The target is a pyridoxamine 5'-phosphate oxidase family protein from the Terrabacteria group. Its site combines strands, helices and loops, with hydrophobic side chains lying among acidic ones.

Target sequence: MDYRKEFERMMESQTEMALATAVDGMPNVRIINFYYDSDKKTLYFTSFADNQKVREVEKNPNIAFTTITTNGEEHVRVKNGIVRKSSLSVEEVKEKFLKKMPEYIMSIPDVLPSLILFEITFDHADVVIDFEHMDRIAL

Starting minibinder, 93 residues: SPRAEIERHAQRNLEFIAHLTDGGAEKLFEKLARRAQASVDAERYADAFYVEVLMRMVVNQMTKSAPNRARMRAVVDQLEARVDPEVDAHGGR

The predicted pose of the binder on its target:
């Protein structure tokens, strides 16, 4: 099994993940939508500025996540990710987000300027297909 | 149906709308209301309906005692009365 190809397939097809943050030892978690760019090895998500997760990642950029499966048990888990505000604009990634999620809120032009773009990078990912097929990959 | 499909698409935005502060909800609602009105003015009722669903989600997640919640709900109800018959009759096209 080529776990790098399975990683890329799942990151392309899955749209939701549980993003975990922590500040001063206190965890928080929520479901978000994401886009993964395999060429840049970078995961993107957006948020409104008044969302609690924005303040949390500003204080502590260390995050973890698990994708939410759309098929059986398969998912990707990242234990040591780093989040940062992107140097790209939301406009620069809008079409890629909308291709994956066509009716996403950023399709409304008046909303677009209210969104902040974040990047997640990570060195390793746990790729789970099922109870017999799982591995960790380096990125 | 076209209505149900548009509703499902709008509802994918729940992660942005859930847990807004009441102040954030009011700011987003004002932007959505302008977009809905522009869509109605252009007779693009499917687009207006998509935005209407978002506006109702914004109101529904606000604190029940928020001072402006009832007024904002009334705006959505008026939009519904105008938009929903067009979507039901023609798919909003």
């Amino acid at each position: 099994m080529d776990y790098r190809k399975e990683f890329e397939r799942m990151m392309e097809s899955q749209t939701e993940m549980a993003l975990a943050t922590a500040v001063d030892g206190m965890p928080n978690v929520r479901i978000i939508n994401f886009y993964y760019d395999s060429d840049k090895k970078t995961l993107y998500f957006t948020s409104f500025a008044d969302n609690q997760k924005v303040r949390e990642v500003e204080k502590n950029p260390n995050i973890a996540f698990t994708t939410i499966t759309t098929n059986g048990e398969e998912h990707v888990r990242v234990k040591n990710g780093i989040v940062r505000k992107s140097s790209l604009s939301v406009e620069e990634v809008k079409e890629k987000f909308l291709k994956k999620m066509p009716e996403y809120i950023m399709s409304i032009p008046d909303v677009l300027p209210s969104l902040i773009l974040f990047e997640i990078t990570f060195d390793h990912a746990d790729v789970v297909i099922d109870f017999e097929h799982m591995d960790r990959i380096a990125l | 149906s076209p209505r149900a499909e548009i509703e499902r698409h709008a509802q994918r935005n729940l992660e942005f709308i859930a847990h807004l502060t009441d102040g954030g909800a009011e700011k987003l609602f004002e932007k959505l209301a302008r977009r809905a009105q522009a869509s109605v003015d252009a007779e693009r009722y499917a687009d207006a309906f998509y935005v209407e669903v978002l506006m109702r989600m914004v109101v529904n997640q606000m604190t029940k005692s928020a001072p402006n919640r009832a007024r904002m709900r009334a705006v959505v109800d008026q939009l519904e009365a105008r938009v929903d018959p067009e979507v039901d009759a023609h798919g909003g096209r």

Every structure here is a prediction, and every binding outcome was computed from those models rather than measured. Each round made one swap in the template, meaning the best binder so far.

Round 1 tried L54R in the binder's third helix, where leucine only grazed target Ile105 and Ile108. The variant underperformed in silico. It could not be placed reliably on the target, possibly because a charge is poorly tolerated beside two isoleucines.

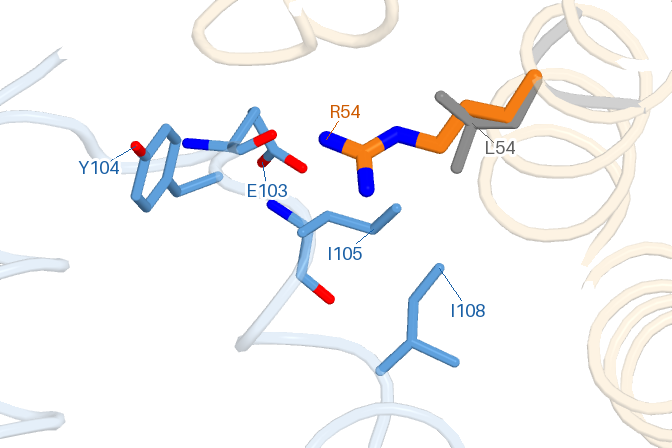
L54R overlaid on the template pose near target Ile105 and Ile108, with the old side chain gray, the new one orange and target residues blue. In every panel, a dashed line is a polar contact in that particular model; the text follows the consensus of the predictions, so the two can differ.

Round 2 made N13R in the first helix. Asn13 hydrogen-bonded to the backbone of target Glu103 and Ile105 and rested against Tyr104 and Ile105. The swap was predicted to diminish binding, and no dependable binding mode emerged. Backbone hydrogen bonds demand precise spacing, and arginine was probably too long to provide it.

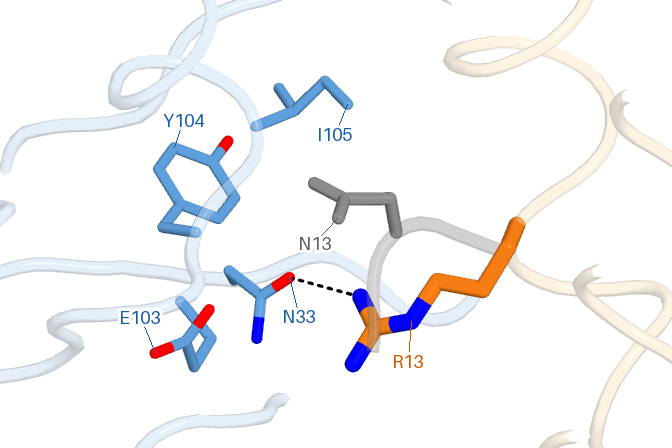
N13R beside target Asn33, Glu103, Tyr104 and Ile105.

In round 3, N13L replaced the same backbone-binding amide with a nonpolar group of similar size. This design was less likely to bind, by the model, and its placement was uncertain. Leucine's side chain cannot form hydrogen bonds, which suggests that size alone was not enough here.

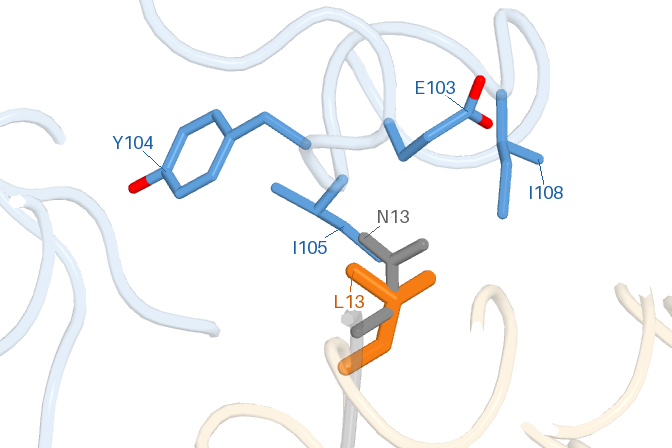
N13L with target Glu103, Tyr104, Ile105 and Ile108.

Round 4 moved to the second helix with R35L, at an arginine that leaned on target Ile108. Predicted binding was about the same, and the template was kept. Leucine also reached Ile108, so either side chain's carbon atoms could apparently supply that contact.

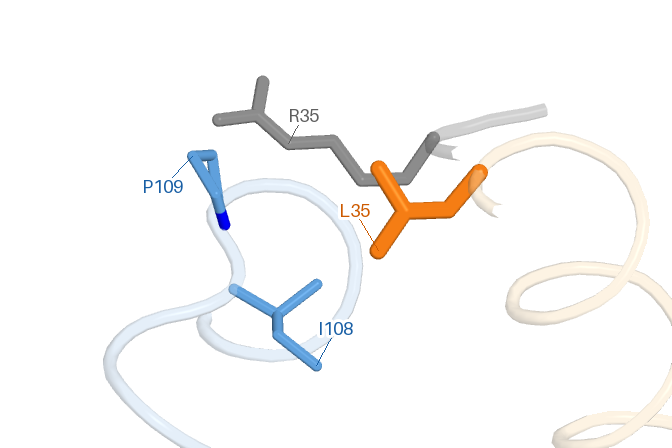
R35L next to target Ile108 and Pro109.

Round 5 tested E15P in the first helix, where glutamate touched target Ile32 and hydrogen-bonded to Tyr104. The modelled interface improved, and this became the template. Pro15 sat against target Glu16, Ile31, Ile32 and Asn33, while binder Arg12 and Arg35 gained salt bridges to target Glu103 and Asp110, respectively. Proline often strains a helix, but its compact ring may have suited this strand surface, and removing a negative charge near target Glu16 may also have helped.

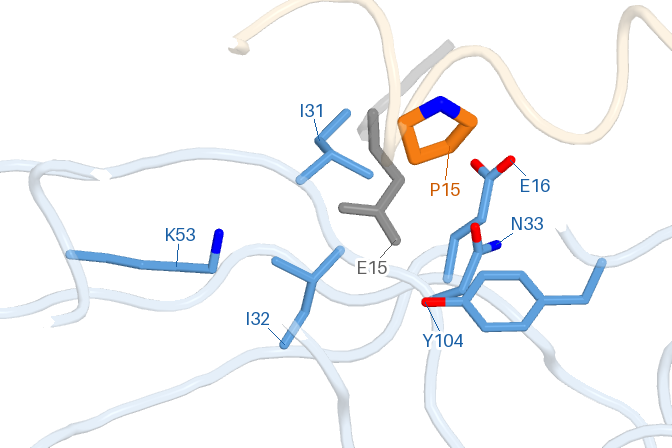
E15P among target Glu16, Ile31, Ile32, Asn33 and Tyr104.

Round 6 brought H9L, at a first-helix histidine lying against target Glu103. The swap was predicted to destabilize the complex. Leucine still touched Glu103, but the salt bridges from binder Arg12 and Arg35 disappeared. A polar residue may be the better neighbor for that glutamate.

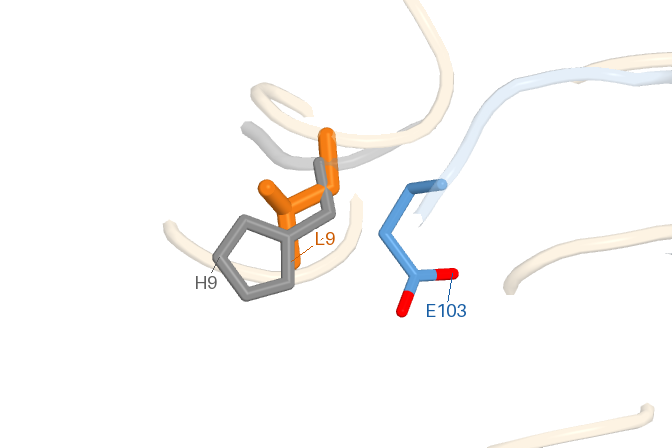
H9L alongside target Glu103.

In round 7, T21Y changed the loop after the first helix, where threonine hydrogen-bonded to target Asp50. The variant underperformed badly in silico and had no credible docked arrangement. A bulky ring probably could not fit where the small threonine had offered its hydroxyl.

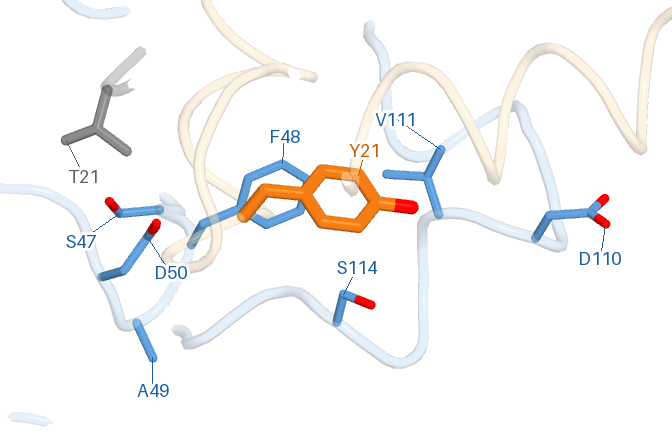
T21Y superimposed on the template pose, near target Phe48, Ala49 and Asp50.

Round 8 made L20T at the end of the first helix, where leucine contacted target Phe48. The modelled interface deteriorated. Threonine lost the aromatic ring and merely brushed target Asn51. Being polar and branched close to the backbone, it likely suited neither the phenylalanine nor the helix.

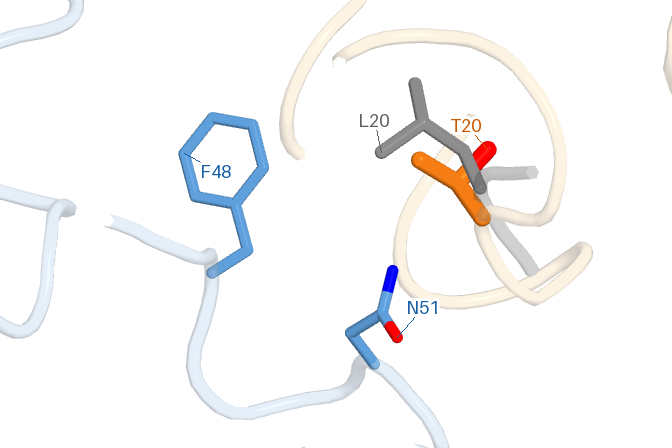
L20T with target Phe48 and Asn51.

Round 9 tried N13S, shortening the side chain that bonded to the backbone of target Glu103 and Ile105. By the model, this binder was far less likely to bind, and its position was unresolved. Serine can hydrogen-bond, but presumably lacked the reach and the paired donor and acceptor of asparagine.

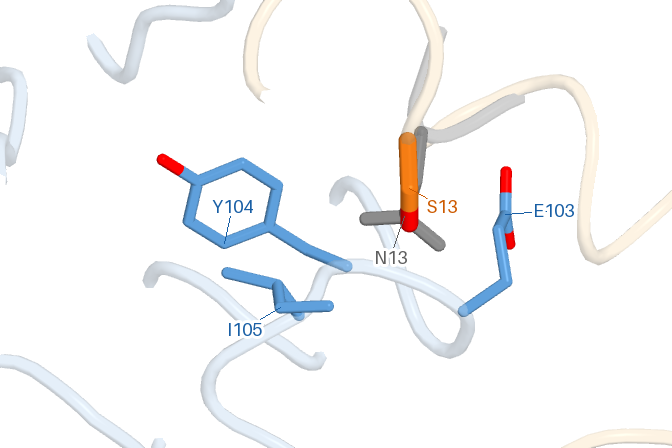
N13S laid over the template pose, beside target Glu103, Tyr104 and Ile105.

Round 10 reversed a charge with R35E. Arg35 by then touched target Ile108, Pro109 and Asp110, forming a salt bridge with the aspartate. The variant performed on a par with the template in silico and was not adopted. Glutamate kept only the Ile108 contact, implying that the salt bridge contributed little.

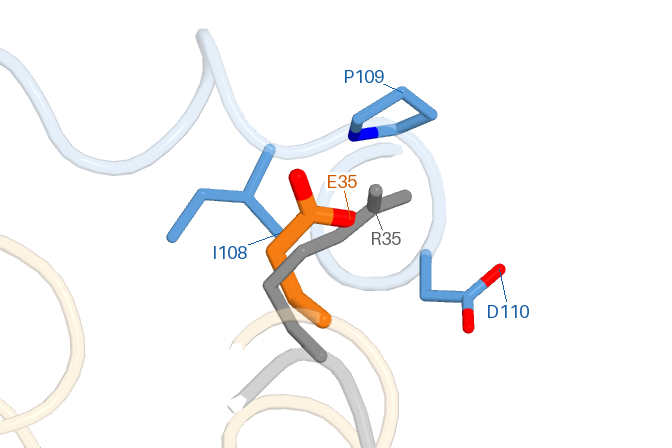
R35E near target Ile108, Pro109 and Asp110.

Round 11 put L28R into the second helix, where leucine nestled against target Phe48 and Val111. The swap was predicted to diminish binding sharply. No trustworthy complex was obtained, plausibly because burying a charge in this hydrophobic patch was too costly.

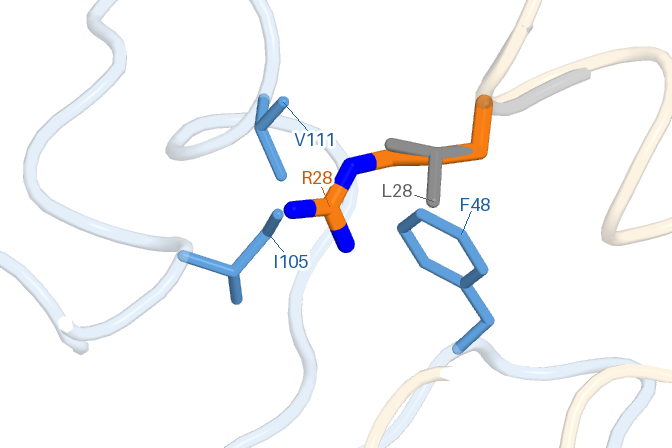
L28R overlaid on the template pose, with target Phe48, Ile105 and Val111.

In round 12, L54K replaced the leucine at the edge of target Ile105 and Ile108. It was predicted to destabilize the complex severely, and the binder found no convincing placement. Together with the arginine result, this suggests that even a lightly contacting position can be intolerant of positive charge, though an effect on the binder's own fold is also possible.

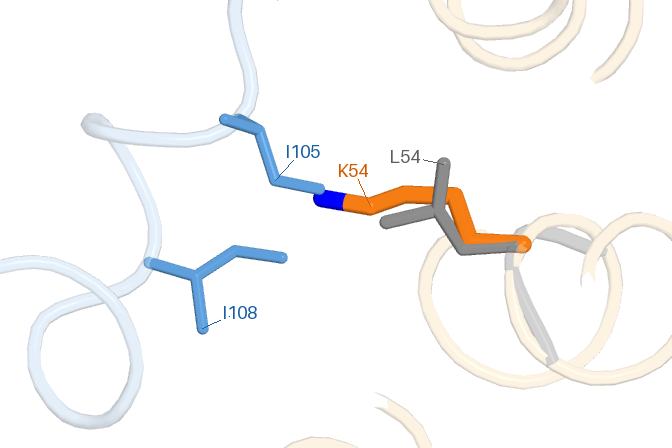
L54K set on the template pose, by target Ile105 and Ile108.

Round 13 tested P15D, exchanging the proline that lay against target Glu16 and Ile31 through Asn33. The result underperformed in silico. Aspartate hydrogen-bonded to target Tyr104 and the Asn33 backbone but lost Glu16 and Ile31, and binder Arg12 lost its salt bridge. The new bonds apparently did not repay the cost of returning an acid to this surface.

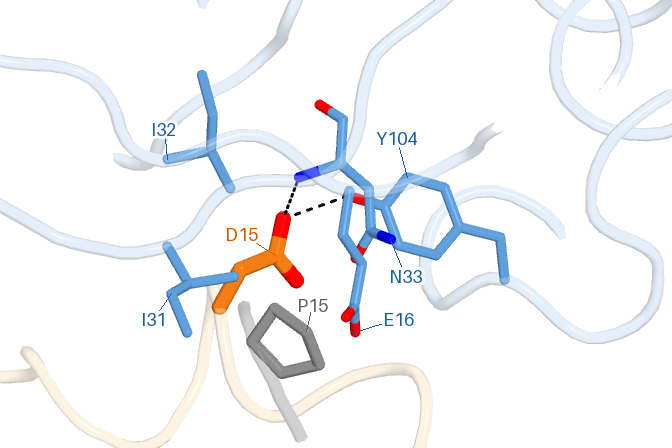
P15D among target Glu16, Ile31, Ile32, Asn33 and Tyr104.

Round 14 repeated N13R on the Pro15 template, where asparagine still held the backbone of target Glu103 and Ile105. Predicted binding fell steeply, again without a reliable pose. The proline nearby did not appear to relax the need for a short amide.

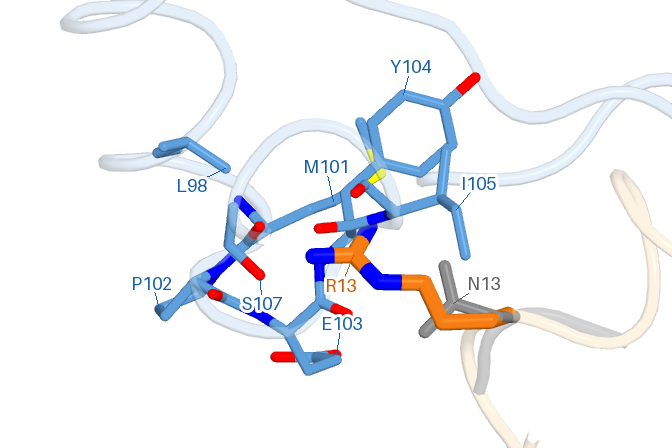
N13R superimposed on the template pose, near target Met101 through Ile105.

Round 15 added a hydroxyl with F16Y. This first-helix phenylalanine was surrounded by target Ser47, Phe48, Tyr104, Ile105 and Leu115. The modelled interface deteriorated. Tyrosine hydrogen-bonded to target Thr46 and Tyr104 but gave up Ser47, Phe48 and Leu115, so satisfying the hydroxyl may have pulled the ring from its hydrophobic seat.

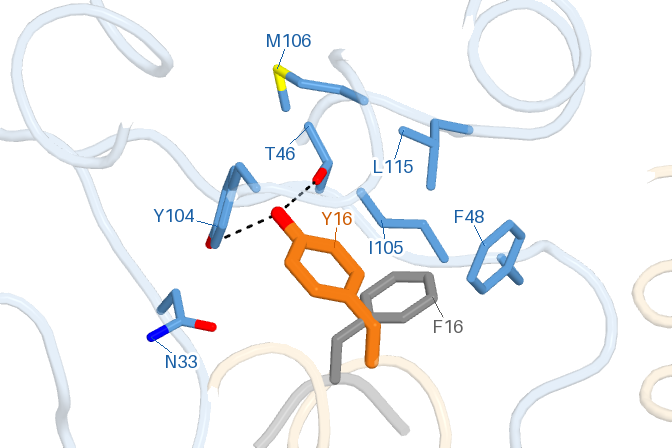
F16Y with target Thr46, Phe48, Tyr104, Ile105 and Leu115.

Round 16 made K31I in the second helix, where lysine touched target Asp110 and hydrogen-bonded to Ser114. This variant outperformed the template in silico and replaced it. The new isoleucine kept the Asp110 contact and added target Val111, although binder Arg35 lost some packing. Nonpolar contact with valine was probably worth more than a hydrogen bond from a flexible lysine.

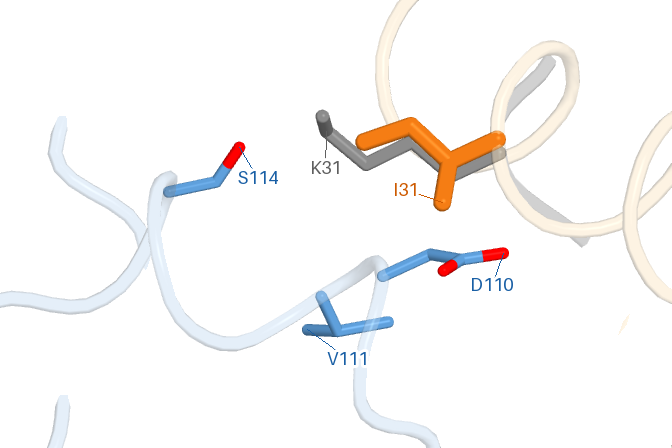
K31I beside target Asp110, Val111 and Ser114.

In round 17, Y50W enlarged a third-helix aromatic that touched target Ile108 and hydrogen-bonded to the Glu103 backbone. The swap was predicted to stabilize the complex and was carried forward. Tryptophan hydrogen-bonded to Glu103 and lay against both it and Ile108, and binder His19 gained a backbone hydrogen bond to target Asn51. The larger ring likely covered more of the loop while still supplying a donor.

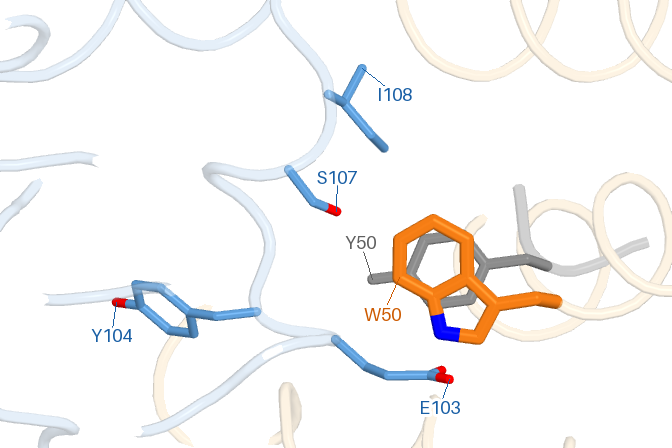
Y50W near target Glu103, Tyr104, Ser107 and Ile108.

Round 18 tried L20A, trimming the leucine that rested on target Phe48. It was predicted to boost binding and became the template. The binder shifted, with Ala20 touching target Phe48 and Ile105 and its backbone hydrogen-bonding to Asn51. Binder Phe16 gained target Asn33 and Met101, while binder Asn13 lost its bond to target Ile105. Unlike threonine, alanine is nonpolar and favors helices, and its small size may have allowed a closer approach.

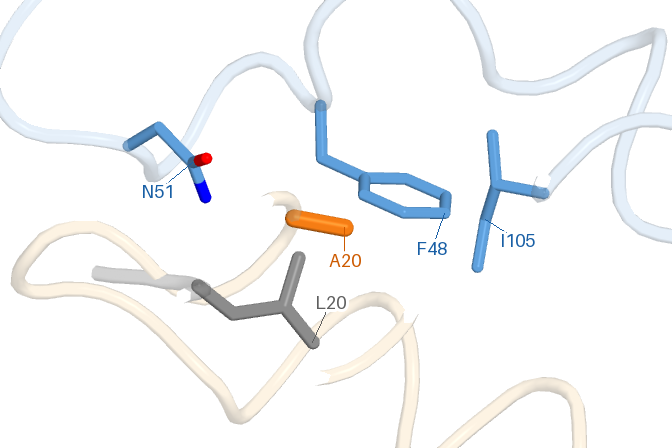
L20A with the old binder laid onto the new pose, by target Phe48, Asn51 and Ile105.

Round 19 made H19E in the first helix, where histidine contacted target Glu16 and Ile31 and hydrogen-bonded to Asn33. The design was less likely to bind, by the model. The pose shifted, giving glutamate a salt bridge to target Lys53 and hydrogen bonds to Asn51, but binder Phe16 lost target Asn33, Met101 and Glu103. Those losses, perhaps driven by repulsion from target Glu16, seemingly outweighed the gains.

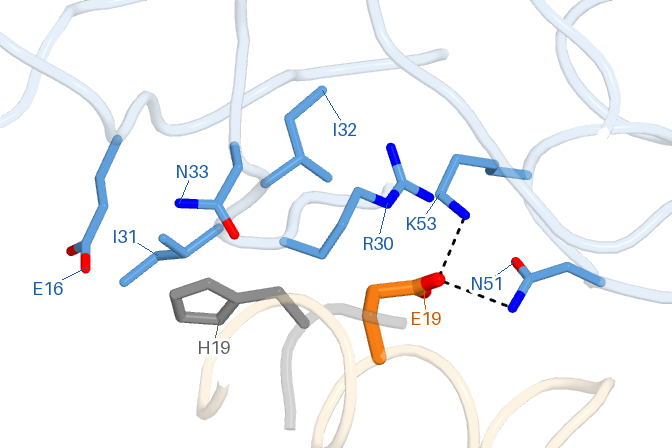
H19E among target Glu16, Arg30, Ile31, Asn33, Asn51 and Lys53.

The best design of the series was the round 18 template, E15P/L20A/K31I/Y50W, which far outperformed the start in silico and had a confidently predicted interface.

Its sequence: SPRAEIERHAQRNLPFIAHATDGGAEKLFEILARRAQASVDAERYADAFWVEVLMRMVVNQMTKSAPNRARMRAVVDQLEARVDPEVDAHGGR

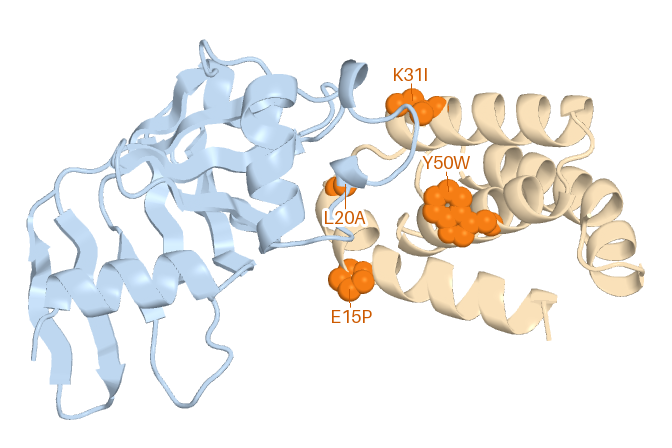
The whole final complex, with the target pale blue, the binder pale orange and side chains that differ from the start as orange spheres.

For this target, the predictions favor nonpolar coverage of its loops, secured by a few well-placed hydrogen bonds. In the final model, binder Ala20 and Leu28 covered target Phe48 and Ile105, binder Ile31 met target Val111, and binder Ile17 and Leu54 met target Ile108. Binder Phe16 lay against target Met101 and Tyr104, and binder Trp50 against target Pro109. The main polar links ran from binder Asn13 to the target Glu103 backbone, from binder His19 to target Asn33, and from the untested binder Asp22 to target Arg30 and Asn51 through Lys53.

On the binder, the models prefer asparagine at 13, phenylalanine at 16, alanine at 20, aliphatic residues at 28, 31 and 54, and tryptophan at 50. They also favored histidine at 9, proline at 15 and threonine at 21, though these were compared before the pose shifted. Position 35 tolerated positive, negative and nonpolar side chains. The predictions argue against positive charge at 28 or 54, acids at 15 or 19, hydroxyls at 16 or 20, and a bulky ring at 21, and they show that a new hydrogen bond or salt bridge need not make up for lost packing.